User: A nanobody covers the surface of bacterial acylphosphatase where a helix lies beside the edge of a beta sheet.

Target: MKHFNITITGKVQGVFFRKYTLEQAIQLGVKGFVRNEPNGNVYCEVEGEGLELQQFIEWCQKGSPMSDVAKVEIVEGVFRGFTHFTIQR

Starting binder: QVQLQESGGGLVQPGGSLRLSCAASGFTFSSYSMSWVRQAPGEGREWVSDISDNGVMTFYADSVKGRFTIARDNVKNTLYLLMDSLKSDDTAVYYCARSRDFEPGSLEAIDHWGQGTQVTVSS

The two are predicted to dock like this:
Amino acid sequence: MKHFNITITGKVQGVFFRKYTLEQAIQLGVKGFVRNEPNGNVYCEVEGEGLELQQFIEWCQKGSPMSDVAKVEIVEGVFRGFTHFTIQR
Amino acid sequence: QVQLQESGGGLVQPGGSLRLSCAASGFTFSSYSMSWVRQAPGEGREWVSDISDNGVMTFYADSVKGRFTIARDNVKNTLYLLMDSLKSDDTAVYYCARSRDFEPGSLEAIDHWGQGTQVTVSS
Repeated sequence: MKHFNITITGKVQGVFFRKYTLEQAIQLGVKGFVRNEPNGNVYCEVEGEGLELQQFIEWCQKGSPMSDVAKVEIVEGVFRGFTHFTIQR
Repeated sequence: QVQLQESGGGLVQPGGSLRLSCAASGFTFSSYSMSWVRQAPGEGREWVSDISDNGVMTFYADSVKGRFTIARDNVKNTLYLLMDSLKSDDTAVYYCARSRDFEPGSLEAIDHWGQGTQVTVSS
């Protein structure tokens, strides 16, 4: 089990990004949260096994259908033990 | 035939900056993920940062977040590490490394290593 802190930059707000992120997280069985940031970014923390996390971050590069993802910055974090995946705010 | 040649290391004071470069040849650079890995004296190798083949995805160890920036130029076949706010704990030999796949934070995917460039942070 690993923990990633993910910052997604681009045209990523107002395009249902968080809704599609939740759907992907459920499909892959990863836990954590996603939220919009005041600066226009999407921020996500995610926990799971290596393969599922790799597939999750690959999806983040594609984003939702109407999004335009310019960068996905990932920082390894300390495992927190999330039990669900949620949309914050 | 795969060659990775690091440069840009040196002696710097705490709080200073350095830019490391890695010239790649002998393979299609733009098709591979790349990494920076460091080894402090008497320590094992510590993964520092990864970048995907197209440069969209970047990954950083917690110890360097906010201070280091990985970048690549697929036209010049060059990998970079911009290091700011350097600390004595950053003293190490820094290796450019090629990965078969984008496996964040993993040394296991690395199939080629450079010779390393020394970074020394001391007052």

How do they meet?

Reply: The structures, and the effect of each mutation, are inferred from computer predictions rather than measured. Numbering runs sequentially along each chain, without an antibody scheme. Binder V56 and T58 in CDR2, with framework Y60, pair backbone to backbone with target V72, I74 and E76. Binder M57 and the CDR3 loop rest on the helix around target I57.

User: Say whether N54Q+F59L+F102Y hurts or helps predicted binding.

Reply: It hurts, so the start remains the working design. Binder residue 54 loses its hydrogen bond to target Q61, the smaller L59 loses target E76, and Y102 leaves target I57. Despite new packing elsewhere, these losses may add up, though no mutation is isolated.

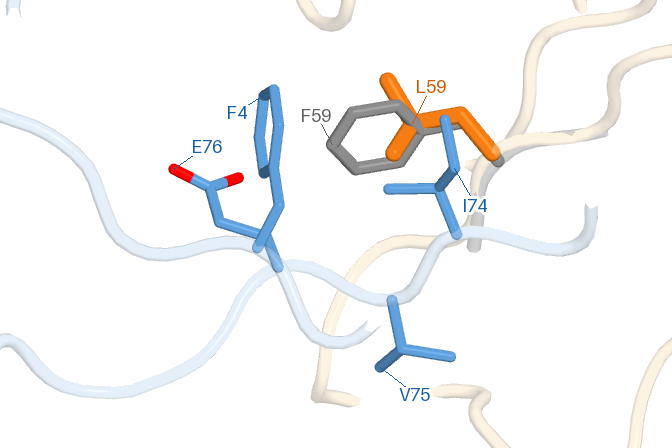
F59L is shown with the old side chain gray, the new one orange, and target F4, I74 and E76 blue. These views use one predicted model apiece and draw its polar contacts as dashes; a bond that most other predictions lack is treated as absent in the text.

User: Would P104V be preferred over the working design?

Reply: Yes, it is predicted to bind better and is kept. In CDR3, proline rests on target I57, whereas valine meets target F4 and its backbone hydrogen-bonds to target Q54. Binder M57 and F102 also gain strand contacts, perhaps outweighing the lost bond from binder N54 to target Q61.

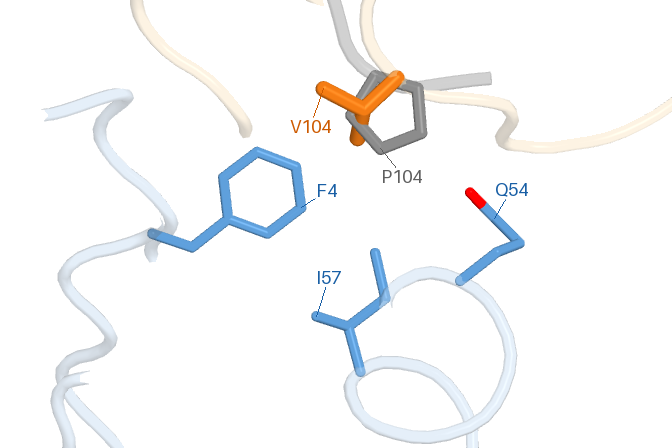
P104V is shown with target F4, Q54 and I57.

User: Is V56I+M57T likely to strengthen binding?

Reply: No, it is expected to weaken it. Binder I56 keeps the backbone pairing but loses target Q61. Binder T57 hydrogen-bonds to that glutamine but gives up target I57, as does binder F102. Threonine may be too small and polar here, although the mutations come together.

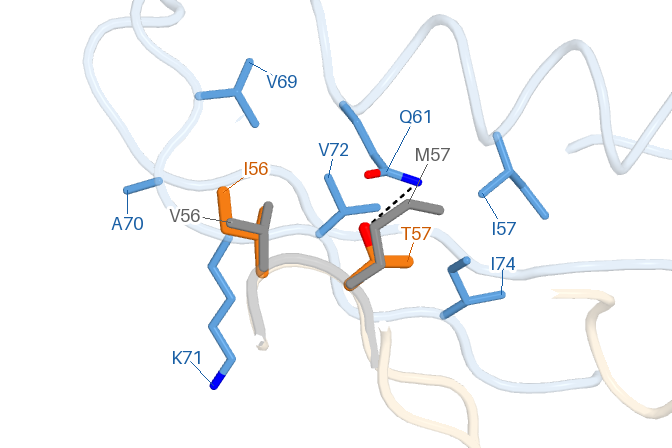
V56I+M57T is shown with target I57, Q61, K71 and V72.

User: Does N54D+T58V+E103N hurt or help?

Reply: It hurts predicted binding greatly. Beforehand, binder T58 pairs with the target strand, while N54 and E103 only graze target Q61 and Q54, respectively. The variant cannot be placed reliably, so its contacts offer no explanation.

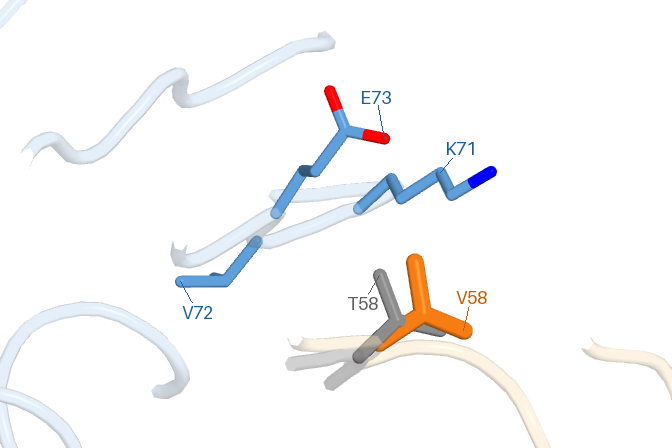
T58V is overlaid on the earlier pose beside target K71, V72 and E73.

User: Would F59L alone be preferred?

Reply: No, the working design is predicted to bind far better. Leucine keeps target F4 and I74 but lacks the ring's reach to E76. CDR3 contacts change too: binder F102 leaves target I74, and the backbone bond of V104 switches from target Q54 to K2.

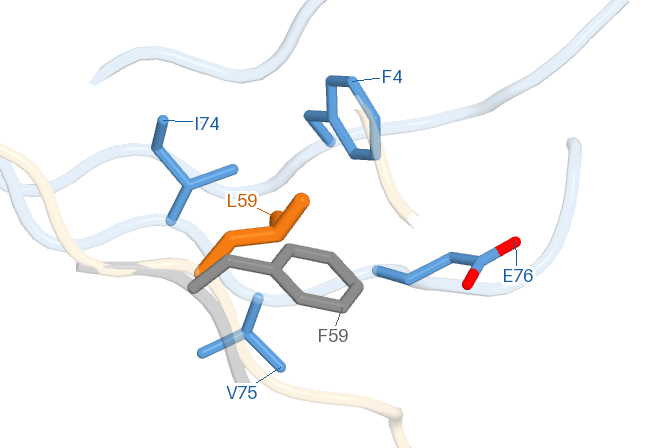
F59L is shown with target F4, I74, V75 and E76.

User: Is V104L likely to strengthen binding?

Reply: No, modelled binding weakens. Leucine retains target F4 and adds packing against target Q54 and I57, but the backbone hydrogen bond disappears and binder F102 loses target I57. The longer side chain may crowd its neighbour.

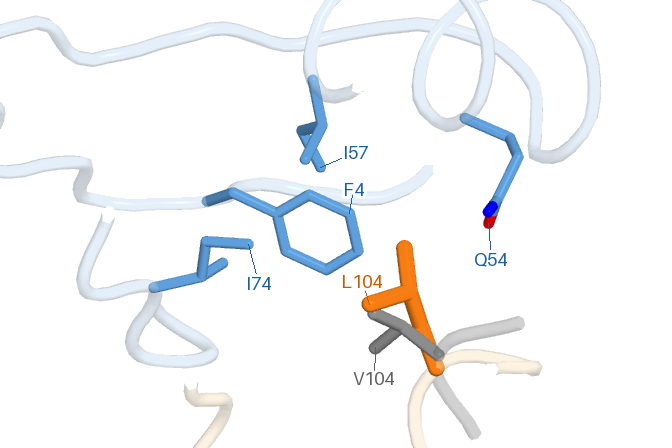
V104L is shown with target F4, Q54 and I57.

User: Say whether E103F hurts or helps.

Reply: It hurts in the prediction. Glutamate only brushes target Q54, whereas phenylalanine lies against both G50 and Q54 on the helix. Binder V104 loses its backbone bond to target Q54, possibly costing more than the added contacts return.

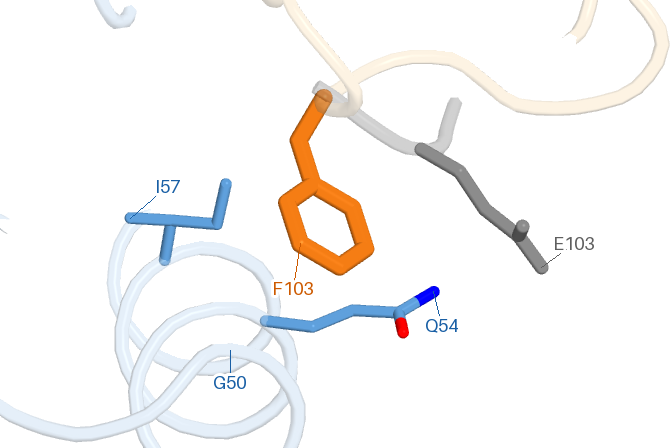
E103F is shown with target G50, Q54 and I57.

User: Would N54D alone engage the target better?

Reply: No, the working design is strongly favored, and the variant has no dependable predicted placement. Binder N54 hardly reaches target Q61, so contacts explain little. Aspartate is similar in shape, suggesting that negative charge is unwelcome here, which could also account for N54D+T58V+E103N.

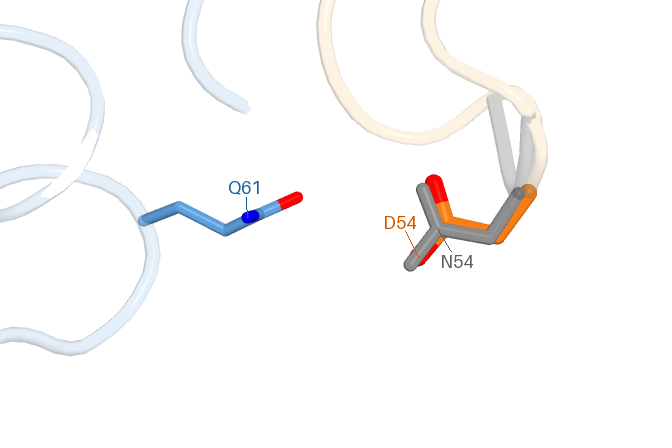
N54D is overlaid on the earlier pose beside target Q61.

User: Is M57I+F59L+V104P likely to strengthen binding?

Reply: Yes, predicted binding improves, making this the working design. Binder I57 keeps methionine's contacts with target I57 and Q61, and L59 holds target F4 and I74. The restored proline spans target F4, Q54 and I57, while binder N54 regains its bond to target Q61. Since F59L alone is harmful, leucine's fit apparently depends on its neighbours.

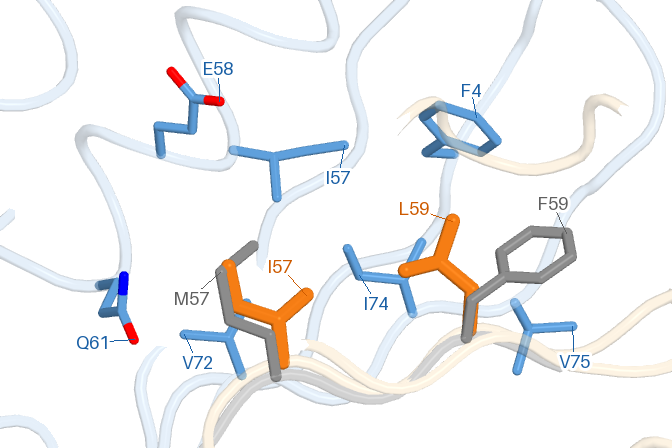
M57I+F59L is shown with target F4, I57, Q61 and I74.

User: Does I57N in the binder hurt or help?

Reply: It hurts predicted binding severely, leaving no trustworthy pose. Isoleucine sits against target I57 and Q61. Asparagine would put a polar amide against a largely nonpolar spot, probably shedding water without enough compensation.

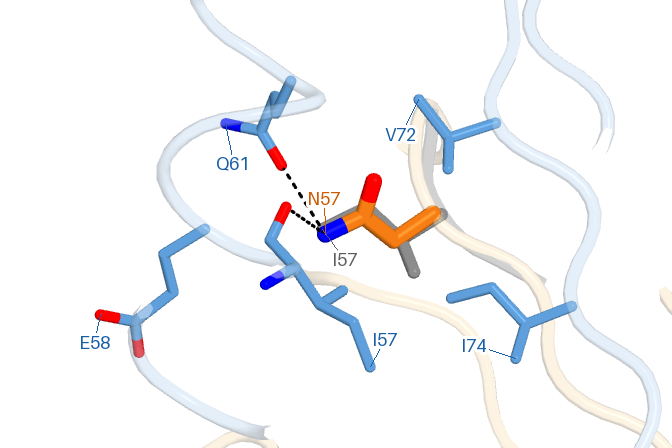
Binder I57N is shown with target I57, Q61, V72 and I74.

User: Would S52V be preferred over the working design?

Reply: Yes, it is expected to bind better and is carried forward. In CDR2, serine has no lasting target contact, and valine only skims target Q61. Binder P104 gains a backbone bond to target K2, so the benefit may be indirect.

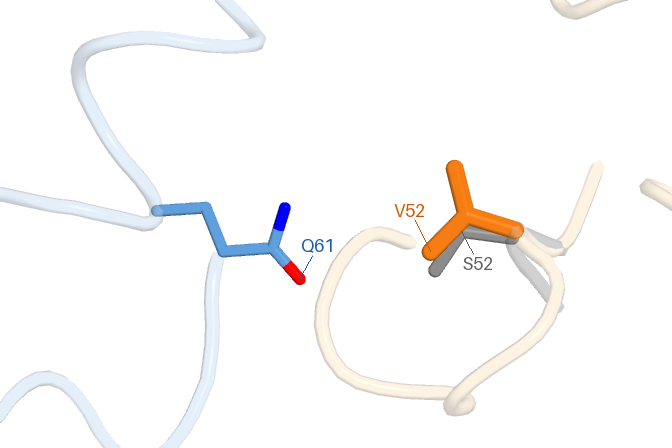
S52V is shown with target Q61.

User: Is L59F+F102Y+P104M likely to strengthen binding?

Reply: No, computed binding is far weaker. Binder F59 loses target F4, and M104 keeps only F4 among proline's partners. Binder Y102 hydrogen-bonds to target E58 but gives up target Q54 and I57. Reduced packing on the helix is a plausible cause, with no single mutation to blame.

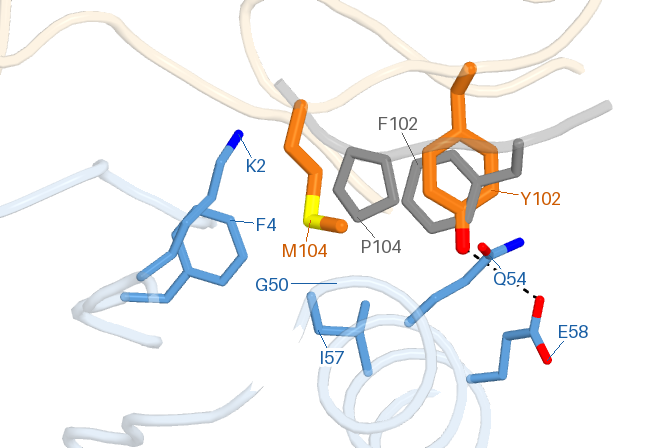
F102Y+P104M is shown with target F4, Q54, I57 and E58.

User: Say whether V56T hurts or helps.

Reply: It hurts modelled binding. Threonine preserves the backbone pairing with target V72 but loses valine's packing against target Q61 and K71, and binder N54 loses its hydrogen bond. A hydroxyl replaces a methyl, so this spot seems to prefer a nonpolar surface.

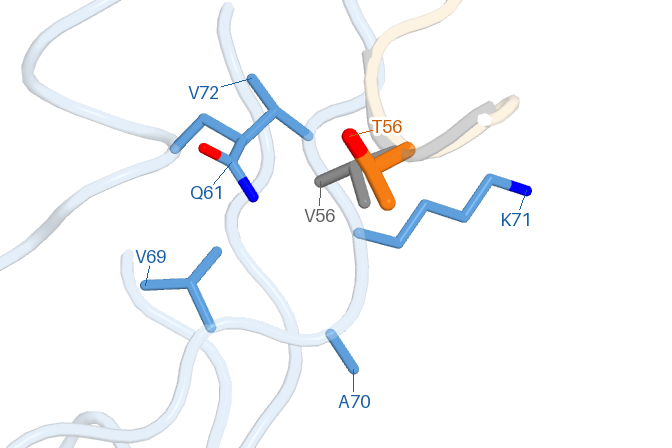
V56T is shown with target Q61, K71 and V72.

User: Would V56Q+L59Y+E103S be preferred?

Reply: No, the working design is predicted to bind much better. Binder Q56 hydrogen-bonds to target Q61 but loses K71, Y59 adds target I57, and S103 makes no stable contact. Binder N54 and F102 lose their bonds to the helix, which may matter more than the gains.

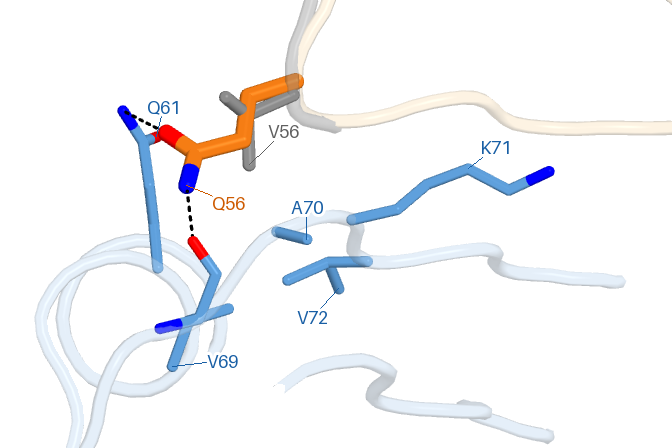
V56Q is shown with target Q61, K71 and V72.

User: Is I57Q in the binder likely to strengthen binding?

Reply: No, predicted binding falls sharply, and the placement becomes uncertain. Isoleucine nestles among target I57, Q61 and V72. Glutamine is longer than asparagine yet also fares badly, pointing to polarity as the problem.

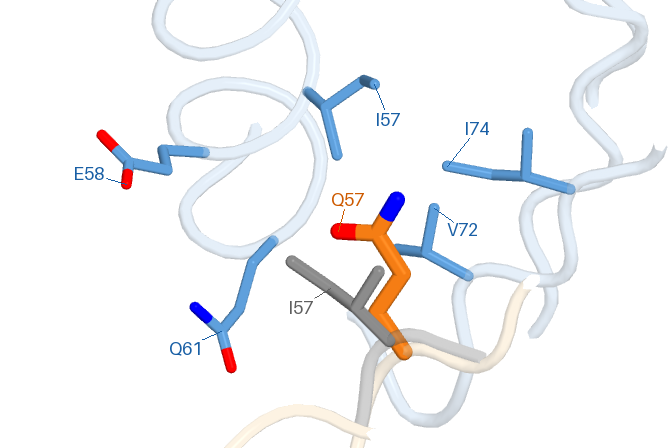
Binder I57Q is overlaid on the earlier pose beside target I57, Q61 and V72.

User: Does S99N+E103F hurt or help?

Reply: It helps predicted binding, and both mutations are kept. Binder F103 rests on target G50, where the absence of a side chain can leave room for a ring, though F102 loses its backbone bond to target Q54. Binder residue 99 has no steady contact before or after. E103F alone hurts an earlier design, so N99 or the intervening mutations may make the difference.

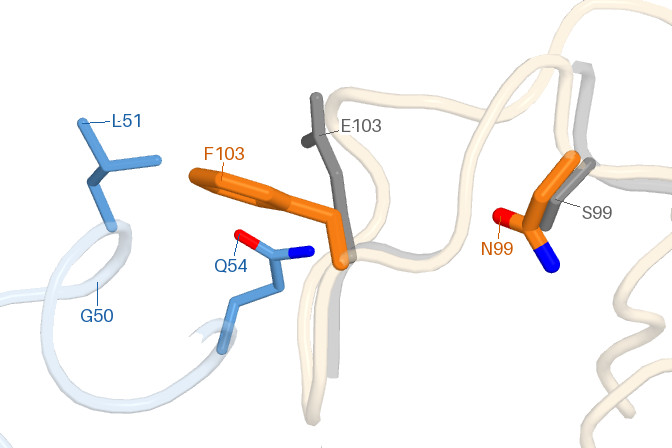
S99N+E103F is shown with target G50, L51 and Q54.

User: Which design is best overall?

Reply: The one carrying S52V+M57I+F59L+S99N+E103F, which is predicted to bind far better than the start.

Final binder: QVQLQESGGGLVQPGGSLRLSCAASGFTFSSYSMSWVRQAPGEGREWVSDIVDNGVITLYADSVKGRFTIARDNVKNTLYLLMDSLKSDDTAVYYCARNRDFFPGSLEAIDHWGQGTQVTVSS

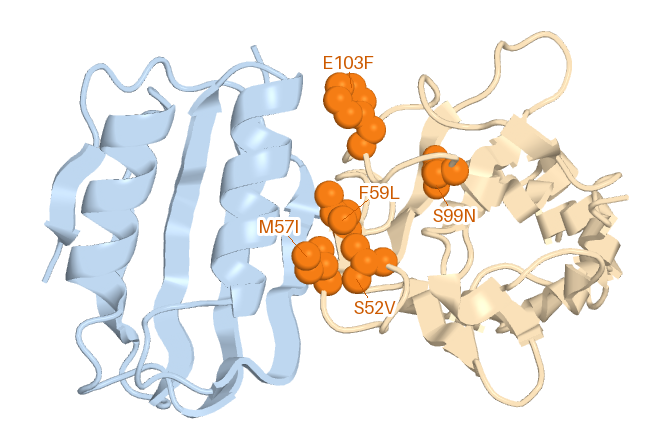
The final complex has the target pale blue, the binder pale orange, and side chains that differ from the start as orange spheres.

User: What does this target want from a binder?

Reply: The predictions favor backbone pairing from binder V56, T58 and Y60 to the target strand, flanked by nonpolar side chains. In CDR2, they favor valine at 52 and 56, neutral asparagine at 54 facing target Q61, and isoleucine at 57 between helix and strand. Leucine at binder 59 covers target F4 and I74, but is favored only alongside binder I57 and P104.

In CDR3, the favored arrangement has F102 and P104 covering the helix around target I57, with F103 on target G50 when N99 and the other retained mutations are present. The predictions argue against aspartate at binder 54 and polar side chains at binder 56 or 57, and variants that trade packing for a new side-chain hydrogen bond fare poorly.